# Antibody Fv variants against a SnoaL-like domain-containing protein

The target was a SnoaL-like domain-containing protein from Sphingomonadales.

Target sequence: MSAEAALRRTAERYALGADRRDKTLWREVLADDVEITGPGFAIVGREANLGSIDHLAHAFKATRHVVHDQDVTVEGDTARGETRSTAEHRMTGPDGRDLLLVWAIRYQDCWRREGESWKFTRRALIVDWEELRPVGDVGGGAA

Starting Fv, numbered sequentially along each chain: VH: QVQLVQSGAEVKKPGASVKVSCKASGYSLISAEMHWVRQAPGQGLEWMGYILIPLDLTKYNEKFKGKATMTSDTSASTAYMELSSLRSDDTAVYYCARAILDFFYLDYWGQGTTVTVSS VL: DIVMTQSPSTLSASVGDRVTITCKASQSIKMFLAWYQQKPGKAPKLLISDGSTLQSGVPSRFSGSGSGTEFTLTISSLQPDDFATYFCQQYDKYPYTFGQGTKLEIK

In silico complex, binder last:
């Protein structure tokens, strides 16, 4: 697997870990000294960042993070670049309706190779735009 | 930078109403909730509810239903809270405070608006 | 409603002291607790979210711990700027509720 393919796989496993509420996946993709930043927060360290899984579960009924393109530079055992993503967040609004919050995301990423895998040392989340709309299930008549 | 600027102090008679404004700047309103919190003189903090400004959807603490009405003007980036049928025990400082949508802690607060109800 | 009980109600301390303020919830609120600092005549300022996450710009002498029903705010070495009233707030379930406050006074 090329370094570039491994960097993409790390981002995809991060997305799956978030959406599945799977801290084991996040432990595999985050370096012990990782820093993750976003609007109004900065969280340092792997174990502290696992708390974000619990926050997602509290805040949203479901999430779906989609990894799009990456533009990366690999230099020995480190890499940096940008990962573009869309994050969908399902929630119950104050009137009981289902809502969908959509973020258009650029991650400013850094990785370090650790053995046969590449782990995030930094992710800076930038939300370029967002959308909030009603949403529904595709089921047949169930509540 | 995030700023929440509230309207000035109000003195009212019992039975009147008052409308407090909270103008927001420095962030996207589409992903944020505007919460209202009151603090009676020498007392702690009470959560009154919130408005999700882009959709004009509200959630009230049951204690304040019928007393408080939360509205917004998205084009002016302003939230409003109106108190009706004022009584002396409505005397308090009223704060607006921001939370990012469904992240419920209140990370930025307005300066507060003192409402005094006296005869 | 979830009742949040802070202790002590008033705490006298000197600059340089380590102080601890406790907040108890009447039922589990998991990690969903915030700590706020309020100075006289000013709005509350968020210090800590989710029980232990320090907010940007807050000095590292502040820390939070706990989960479930019992939470602690610690100031490791008091500074003159830290004399204020401190509130906890749960946001696990509506209505959101605050503790009654802890006033930290200079000894």
């Amino acid at each position: 697997m090329s370094a570039e393919a491994a960097l993409r796989r790390t981002a995809e496993r991060y997305a799956l870990g978030a959406d599945r509420r799977d801290k084991t996946l996040w432990r595999e993709v985050l370096a012990d000294d990782v820093e993750i930043t976003g609007p109004g927060f900065a969280i340092v360290g792997r174990e502290a960042n696992l708390g974000s899984i619990d926050h997602l579960a509290h805040a949203f009924k479901a999430t779906r993070h989609v990894v799009h393109d990456q533009d990366v530079t690999v230099e020995g055992d480190t890499a940096r670049g940008e990962t573009r993503s869309t994050a969908e967040h399902r929630m119950t609004g104050p009137d009981g309706r289902d809502l969908l919050l959509v973020w258009a995301i650029r991650y400013q990423d850094c990785w370090r190779r650790e053995g046969e895998s590449w782990k995030f040392t930094r992710r800076a989340l930038i939300v370029d735009w967002e959308e909030l709309r009603p949403v529904g299930d595709v089921g047949g008549g169930a509540a | 930078q995030v700023q929440l600027v509230q309207s000035g102090a109000e003195v009212k008679k019992p039975g009147a109403s008052v409308k407090v404004s909270c103008k927001a700047s420095g962030y996207s309103l589409i992903s944020a909730e505007m919460h209202w919190v009151r603090q009676a003189p020498g007392q702690g903090l009470e959560w009154m509810g919130y408005i999700l400004i882009p959709l004009d959807l509200t959630k009230y603490n049951e204690k304040f239903k019928g007393k408080a009405t939360m509205t917004s003007d998205t084009s002016a980036s302003t939230a409003y809270m109106e108190l009706s049928s004022l009584r002396s025990d409505d005397t308090a400082v009223y704060y607006c405070a921001r939370a990012i949508l469904d992240f419920f802690y209140l990370d930025y607060w307005g300066q507060g608006t003192t409402v005094t109800v006296s005869s | 409603d979830i009742v949040m009980t802070q202790s002590p109600s008033t705490l006298s301390a000197s600059v340089g002291d380590r102080v601890t303020i406790t907040c108890k919830a009447s039922q589990s609120i998991k990690m969903f607790l915030a700590w706020y600092q309020q100075k006289p005549g000013k709005a509350p300022k968020l210090l800590i979210s989710d029980g232990s996450t320090l907010q940007s710009g807050v000095p590292s002498r502040f820390s939070g711990s706990g989960s479930g029903t019992e939470f602690t705010l610690t100031i490791s070495s008091l500074q003159p700027d830290d004399f204020a009233t401190y509130f906890c707030q749960q946001y696990d379930k509506y209505p959101y509720t605050f503790g009654q406050g802890t006033k930290l006074e200079i000894k």

All structures were computed, and every statement about binding is a prediction from a modelled interface, not a measurement.

## Light F32W

The F32W change in light CDR-L1 was predicted to leave binding about the same. Phenylalanine had rested against target H58, and the larger indole also reached D54 and H55. However, heavy L101 lost target L132 and heavy D102 lost target M91, which may have offset the gain. The starting design remained the parent.

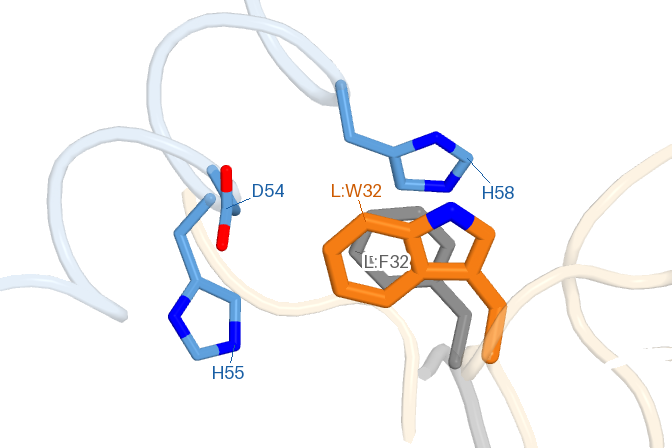
Light F32W beside target D54, H55 and H58, with the old side chain gray, the new one orange and target residues blue. Dashes in these pictures mark polar contacts in a single prediction; the text counts only contacts that most of the models share.

## Light M31R

Light M31R, also in CDR-L1, had little effect on predicted binding and was not kept. Methionine had lain against target D54 and H55. Arginine formed a salt bridge with D54 but left H55 and approached target K23, where repulsion between like charges perhaps cancelled the benefit.

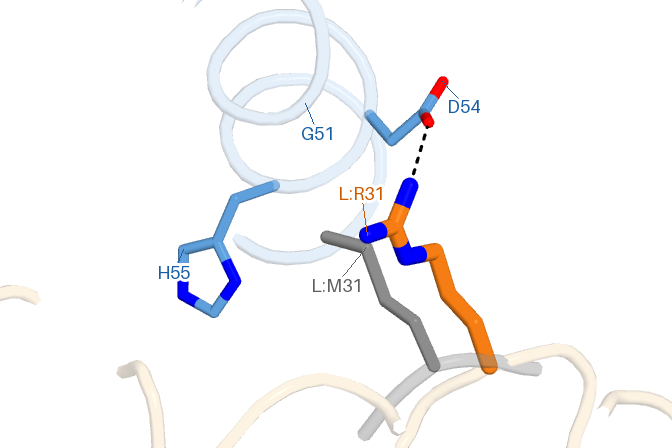
Light M31R with target G51, D54 and H55.

## Heavy T58A

Heavy T58A, in CDR-H2, was predicted to improve binding, and this mutant became the parent. Both threonine and alanine only grazed target P94, so the smaller side chain probably acted indirectly. Heavy L52 moved from target L132 to P94, and heavy F103 gained target F41. Heavy S31 lost its backbone hydrogen bond to target E130 but met target L101, a contact that heavy L101 gave up.

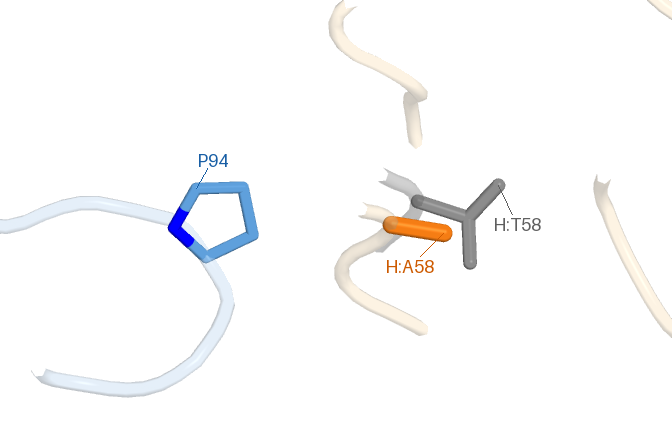
Heavy T58A near target P94.

## Light F32L

Light F32L was predicted to weaken binding and was set aside. In the new parent, the phenylalanine touched both target H55 and H58, whereas leucine reached only H58. A broad aromatic face appeared better suited to spanning these histidines.

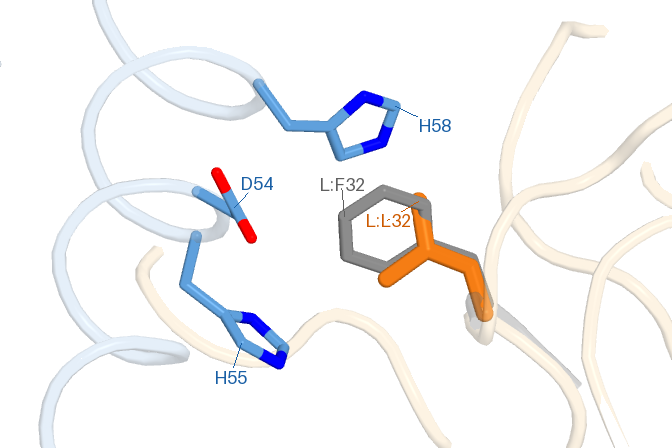
Light F32L with target D54, H55 and H58.

## Light F32N

A polar replacement, light F32N, was predicted to impair binding and was not retained. Asparagine likewise kept target H58 and lost H55. That two chemically different residues behaved alike pointed to the missing ring as the cause.

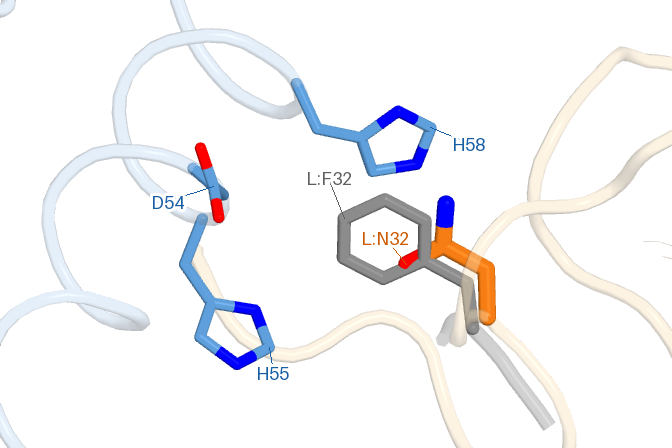
Light F32N with target D54, H55 and H58.

## Light D50S

Predicted binding was essentially unchanged by light D50S in CDR-L2, so the parent stood. Serine preserved the hydrogen bond to target H55, although packing against that histidine was lost both here and at light F32. The negative charge therefore seemed dispensable.

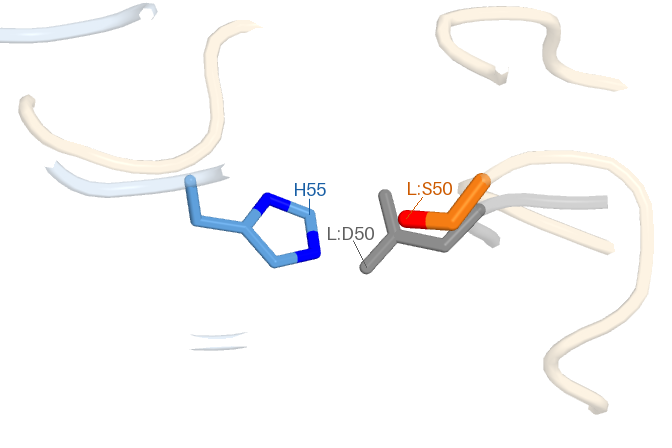
Light D50S beside target H55.

## Heavy L101M

The heavy L101M mutant, altered in CDR-H3, was predicted to bind about as well as the parent and was not adopted. Methionine met target M91 just as leucine had, consistent with one hydrophobic side chain standing in for another. Heavy S31 recovered its backbone hydrogen bond to target E130 without evident benefit.

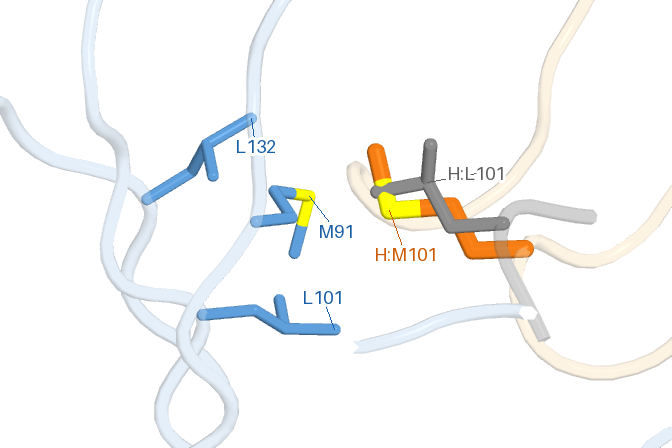
Heavy L101M with target M91, L101 and L132.

## Heavy Y50K

Heavy Y50K, in CDR-H2, was predicted to weaken binding greatly and was discarded. Tyrosine had lain against target P94, as aromatic rings often do with proline, but lysine found no stable partner. Heavy L52 also left P94, and heavy S31 lost both its contact with target L101 and its hydrogen bond to target E130.

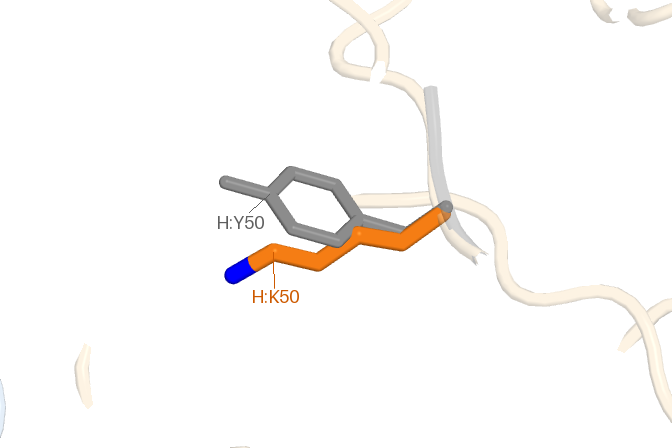
Heavy Y50K, with the old binder superimposed on the new pose and no target residue near enough to draw.

## Heavy A58Y

Heavy A58Y was predicted to impair binding severely, and alanine stayed. Despite its bulk, tyrosine still only brushed target P94. Heavy D102 gained target W103, but heavy L52 lost target P94 and light D50 lost its hydrogen bond to target H55. The ring may have disturbed the seating of other residues.

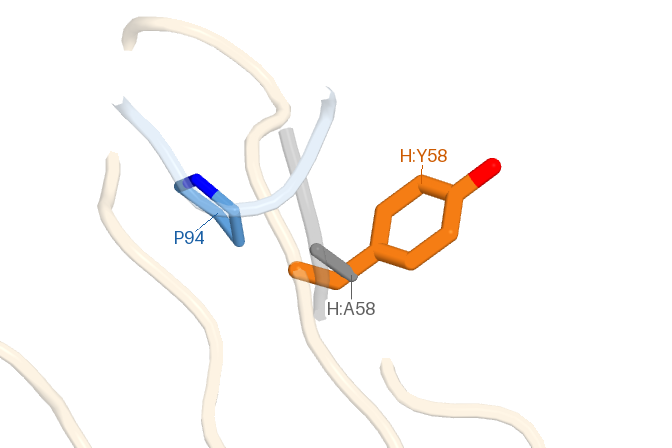
Heavy A58Y near target P94.

## Heavy Y50M

The heavy Y50M change was predicted to weaken binding and was rejected. Methionine maintained contact with target P94, and light D92 gained a hydrogen bond to target H58, so the contacts alone did not explain the decline. A flexible chain may cover proline less well than a flat ring.

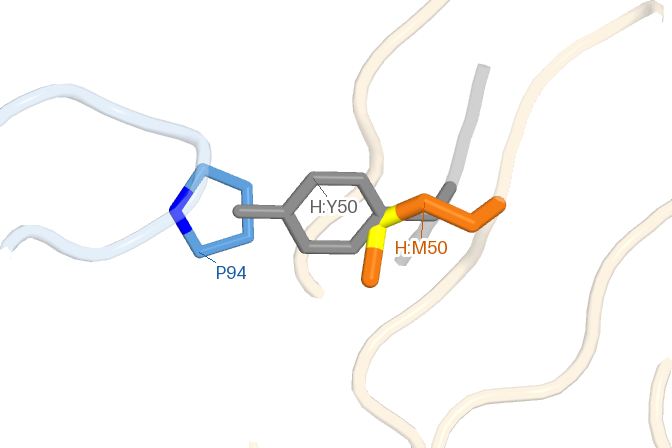
Heavy Y50M beside target P94.

## Heavy A58L

Heavy A58L was predicted to impair binding, leaving the parent in place. Leucine, like alanine, scarcely reached target P94, while heavy Y50 and L52 both lost that proline and heavy S28 lost its hydrogen bond to target E130. Renewed contacts of heavy S31 with target E130 and heavy L52 with target L132 apparently did not compensate.

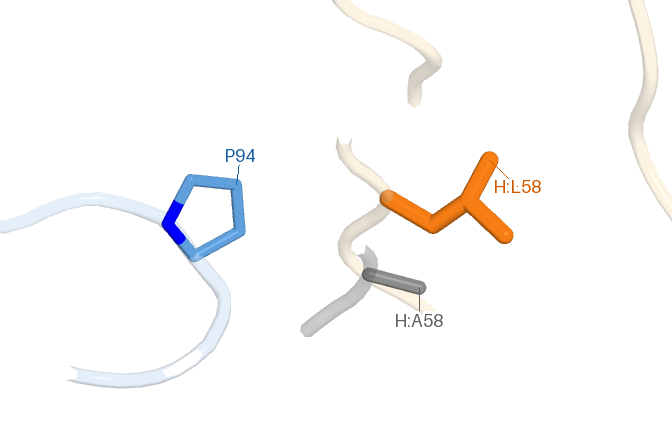
Heavy A58L near target P94.

## Light F32W with heavy A58

Made in the parent carrying heavy A58, light F32W was predicted to strengthen binding and was carried forward. Tryptophan held target H55 and H58 and extended to D54, although heavy F103 lost target F41. The same change had been neutral in the starting design, suggesting that the value of the larger ring depended on how the heavy chain sat.

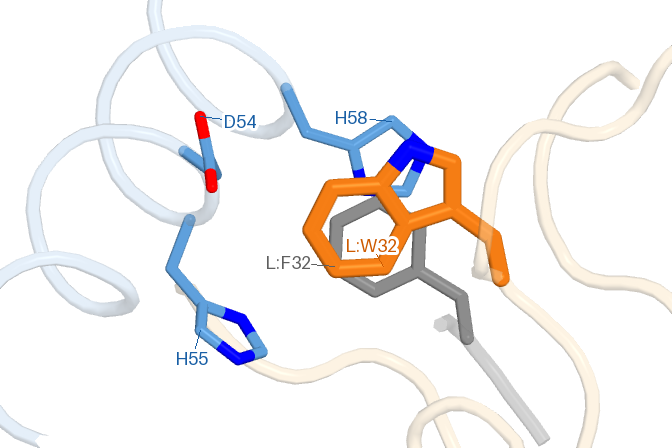
Light F32W with target D54, H55 and H58.

## Heavy S28H and light D50M

Together, heavy S28H in CDR-H1 and light D50M were predicted to weaken binding, and neither was kept. Histidine lost the serine's hydrogen bond to target E130 and made no lasting contact, while methionine touched target H55 without the aspartate's hydrogen bond. Elsewhere, the heavy chain gained packing on target F41, L101 and L132 but lost it on target D95. The missing hydrogen bonds were a plausible cause, though the effects of the two changes could not be separated.

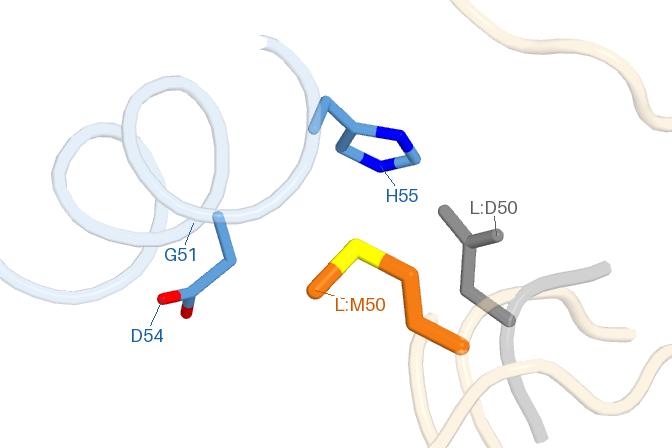
Light D50M with target G51, D54 and H55.

## Heavy A58M

Heavy A58M was predicted to impair binding and was dropped. Contact with target P94 remained marginal, but the binder shifted. Heavy I30 exchanged target E131 for V127, heavy S31 exchanged target L101 for W103, and target E130 lost its hydrogen bond with heavy S28 while meeting heavy L55. Threonine, tyrosine, leucine and methionine had all ranked below alanine, implying a preference for small size.

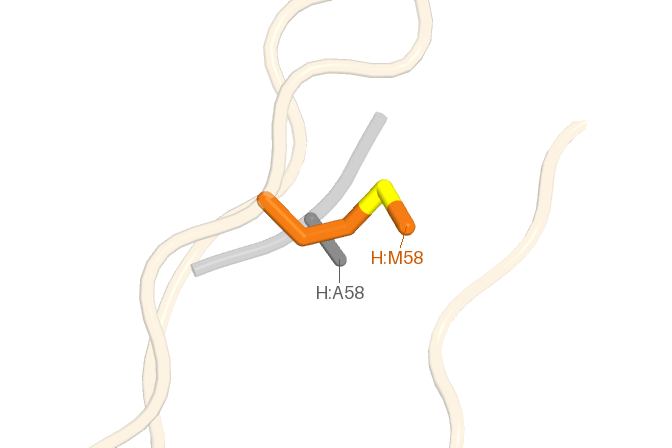
Heavy A58M, with the old binder overlaid on the new pose and no target residue close enough to show.

## Heavy F104K

In CDR-H3, heavy F104K was predicted to improve binding, giving a new parent. Lysine kept the phenylalanine's contacts with target H58 and A59, presumably through its aliphatic stem, and no salt bridge appeared. The benefit may have arisen nearby, where heavy L101 gained target F60, heavy F103 regained target F41 and light Y91 settled against target H58.

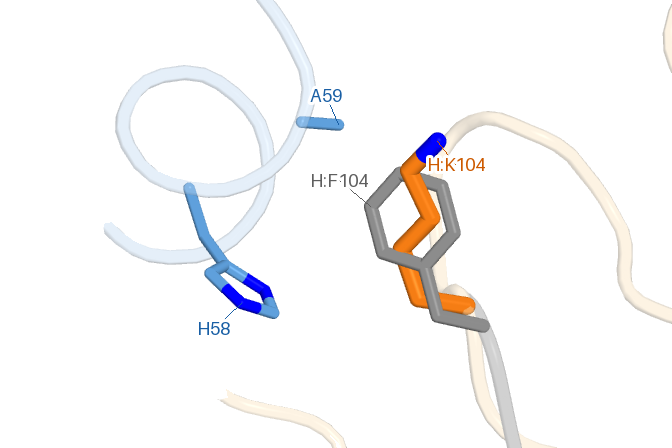
Heavy F104K with target H58 and A59.

## Heavy L101I and D102L

The paired CDR-H3 changes heavy L101I and D102L were predicted to strengthen binding, and both were retained. Isoleucine preserved the contacts with target F60 and M91. Aspartate at heavy 102 had touched target F60, whereas leucine lay against target H55 and L56. Replacing a charge with a hydrophobic side chain plausibly suited this partly nonpolar helical surface, but neither change was tested alone.

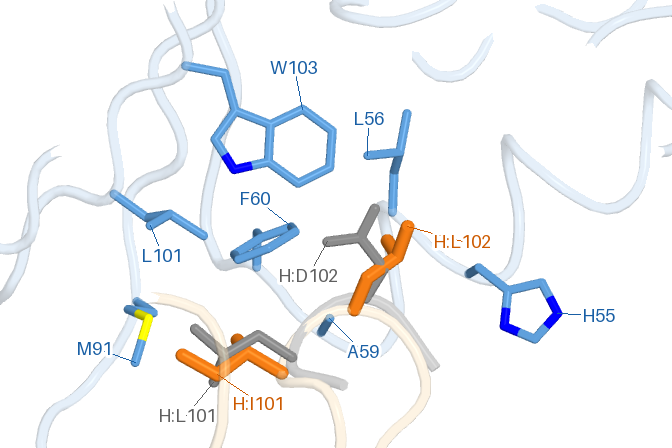
Heavy L101I and D102L among target residues including H55, L56, F60 and M91.

## The resulting design and the target's preferences

The best design combined heavy T58A, L101I, D102L and F104K with light F32W. It was predicted to bind far more strongly than the starting design, and its interface was modelled with confidence.

Final sequence: VH: QVQLVQSGAEVKKPGASVKVSCKASGYSLISAEMHWVRQAPGQGLEWMGYILIPLDLAKYNEKFKGKATMTSDTSASTAYMELSSLRSDDTAVYYCARAIILFKYLDYWGQGTTVTVSS VL: DIVMTQSPSTLSASVGDRVTITCKASQSIKMWLAWYQQKPGKAPKLLISDGSTLQSGVPSRFSGSGSGTEFTLTISSLQPDDFATYFCQQYDKYPYTFGQGTKLEIK

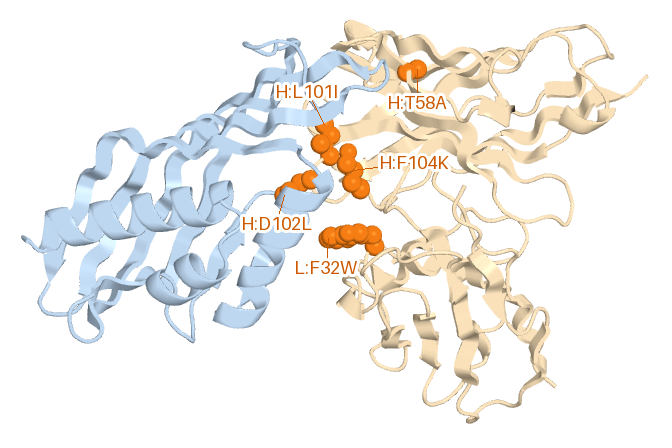
The whole final complex, with the target pale blue, the binder pale orange and side chains that differ from the start as orange spheres.

Along target D54 to F60, the predictions favored a large aromatic residue at light 32, a hydrogen-bonding residue at light 50, charged or not, and lysine over phenylalanine at heavy 104. They also favored hydrophobic side chains at heavy 101 to 103, which together covered target F41, H55, L56, F60 and M91.

At the target loop around P94, the preferred arrangement was tyrosine at heavy 50, supported by heavy L52, L57 and K59, with alanine at heavy 58. On the target strand from E130 to L132, the best model used heavy S28 and S31 for hydrogen bonds and heavy I30 and L55 for nonpolar packing. The predictions argued against enlarging heavy 58, removing the ring at heavy 50 or light 32, and giving up the hydrogen bonds at heavy 28 and light 50 together.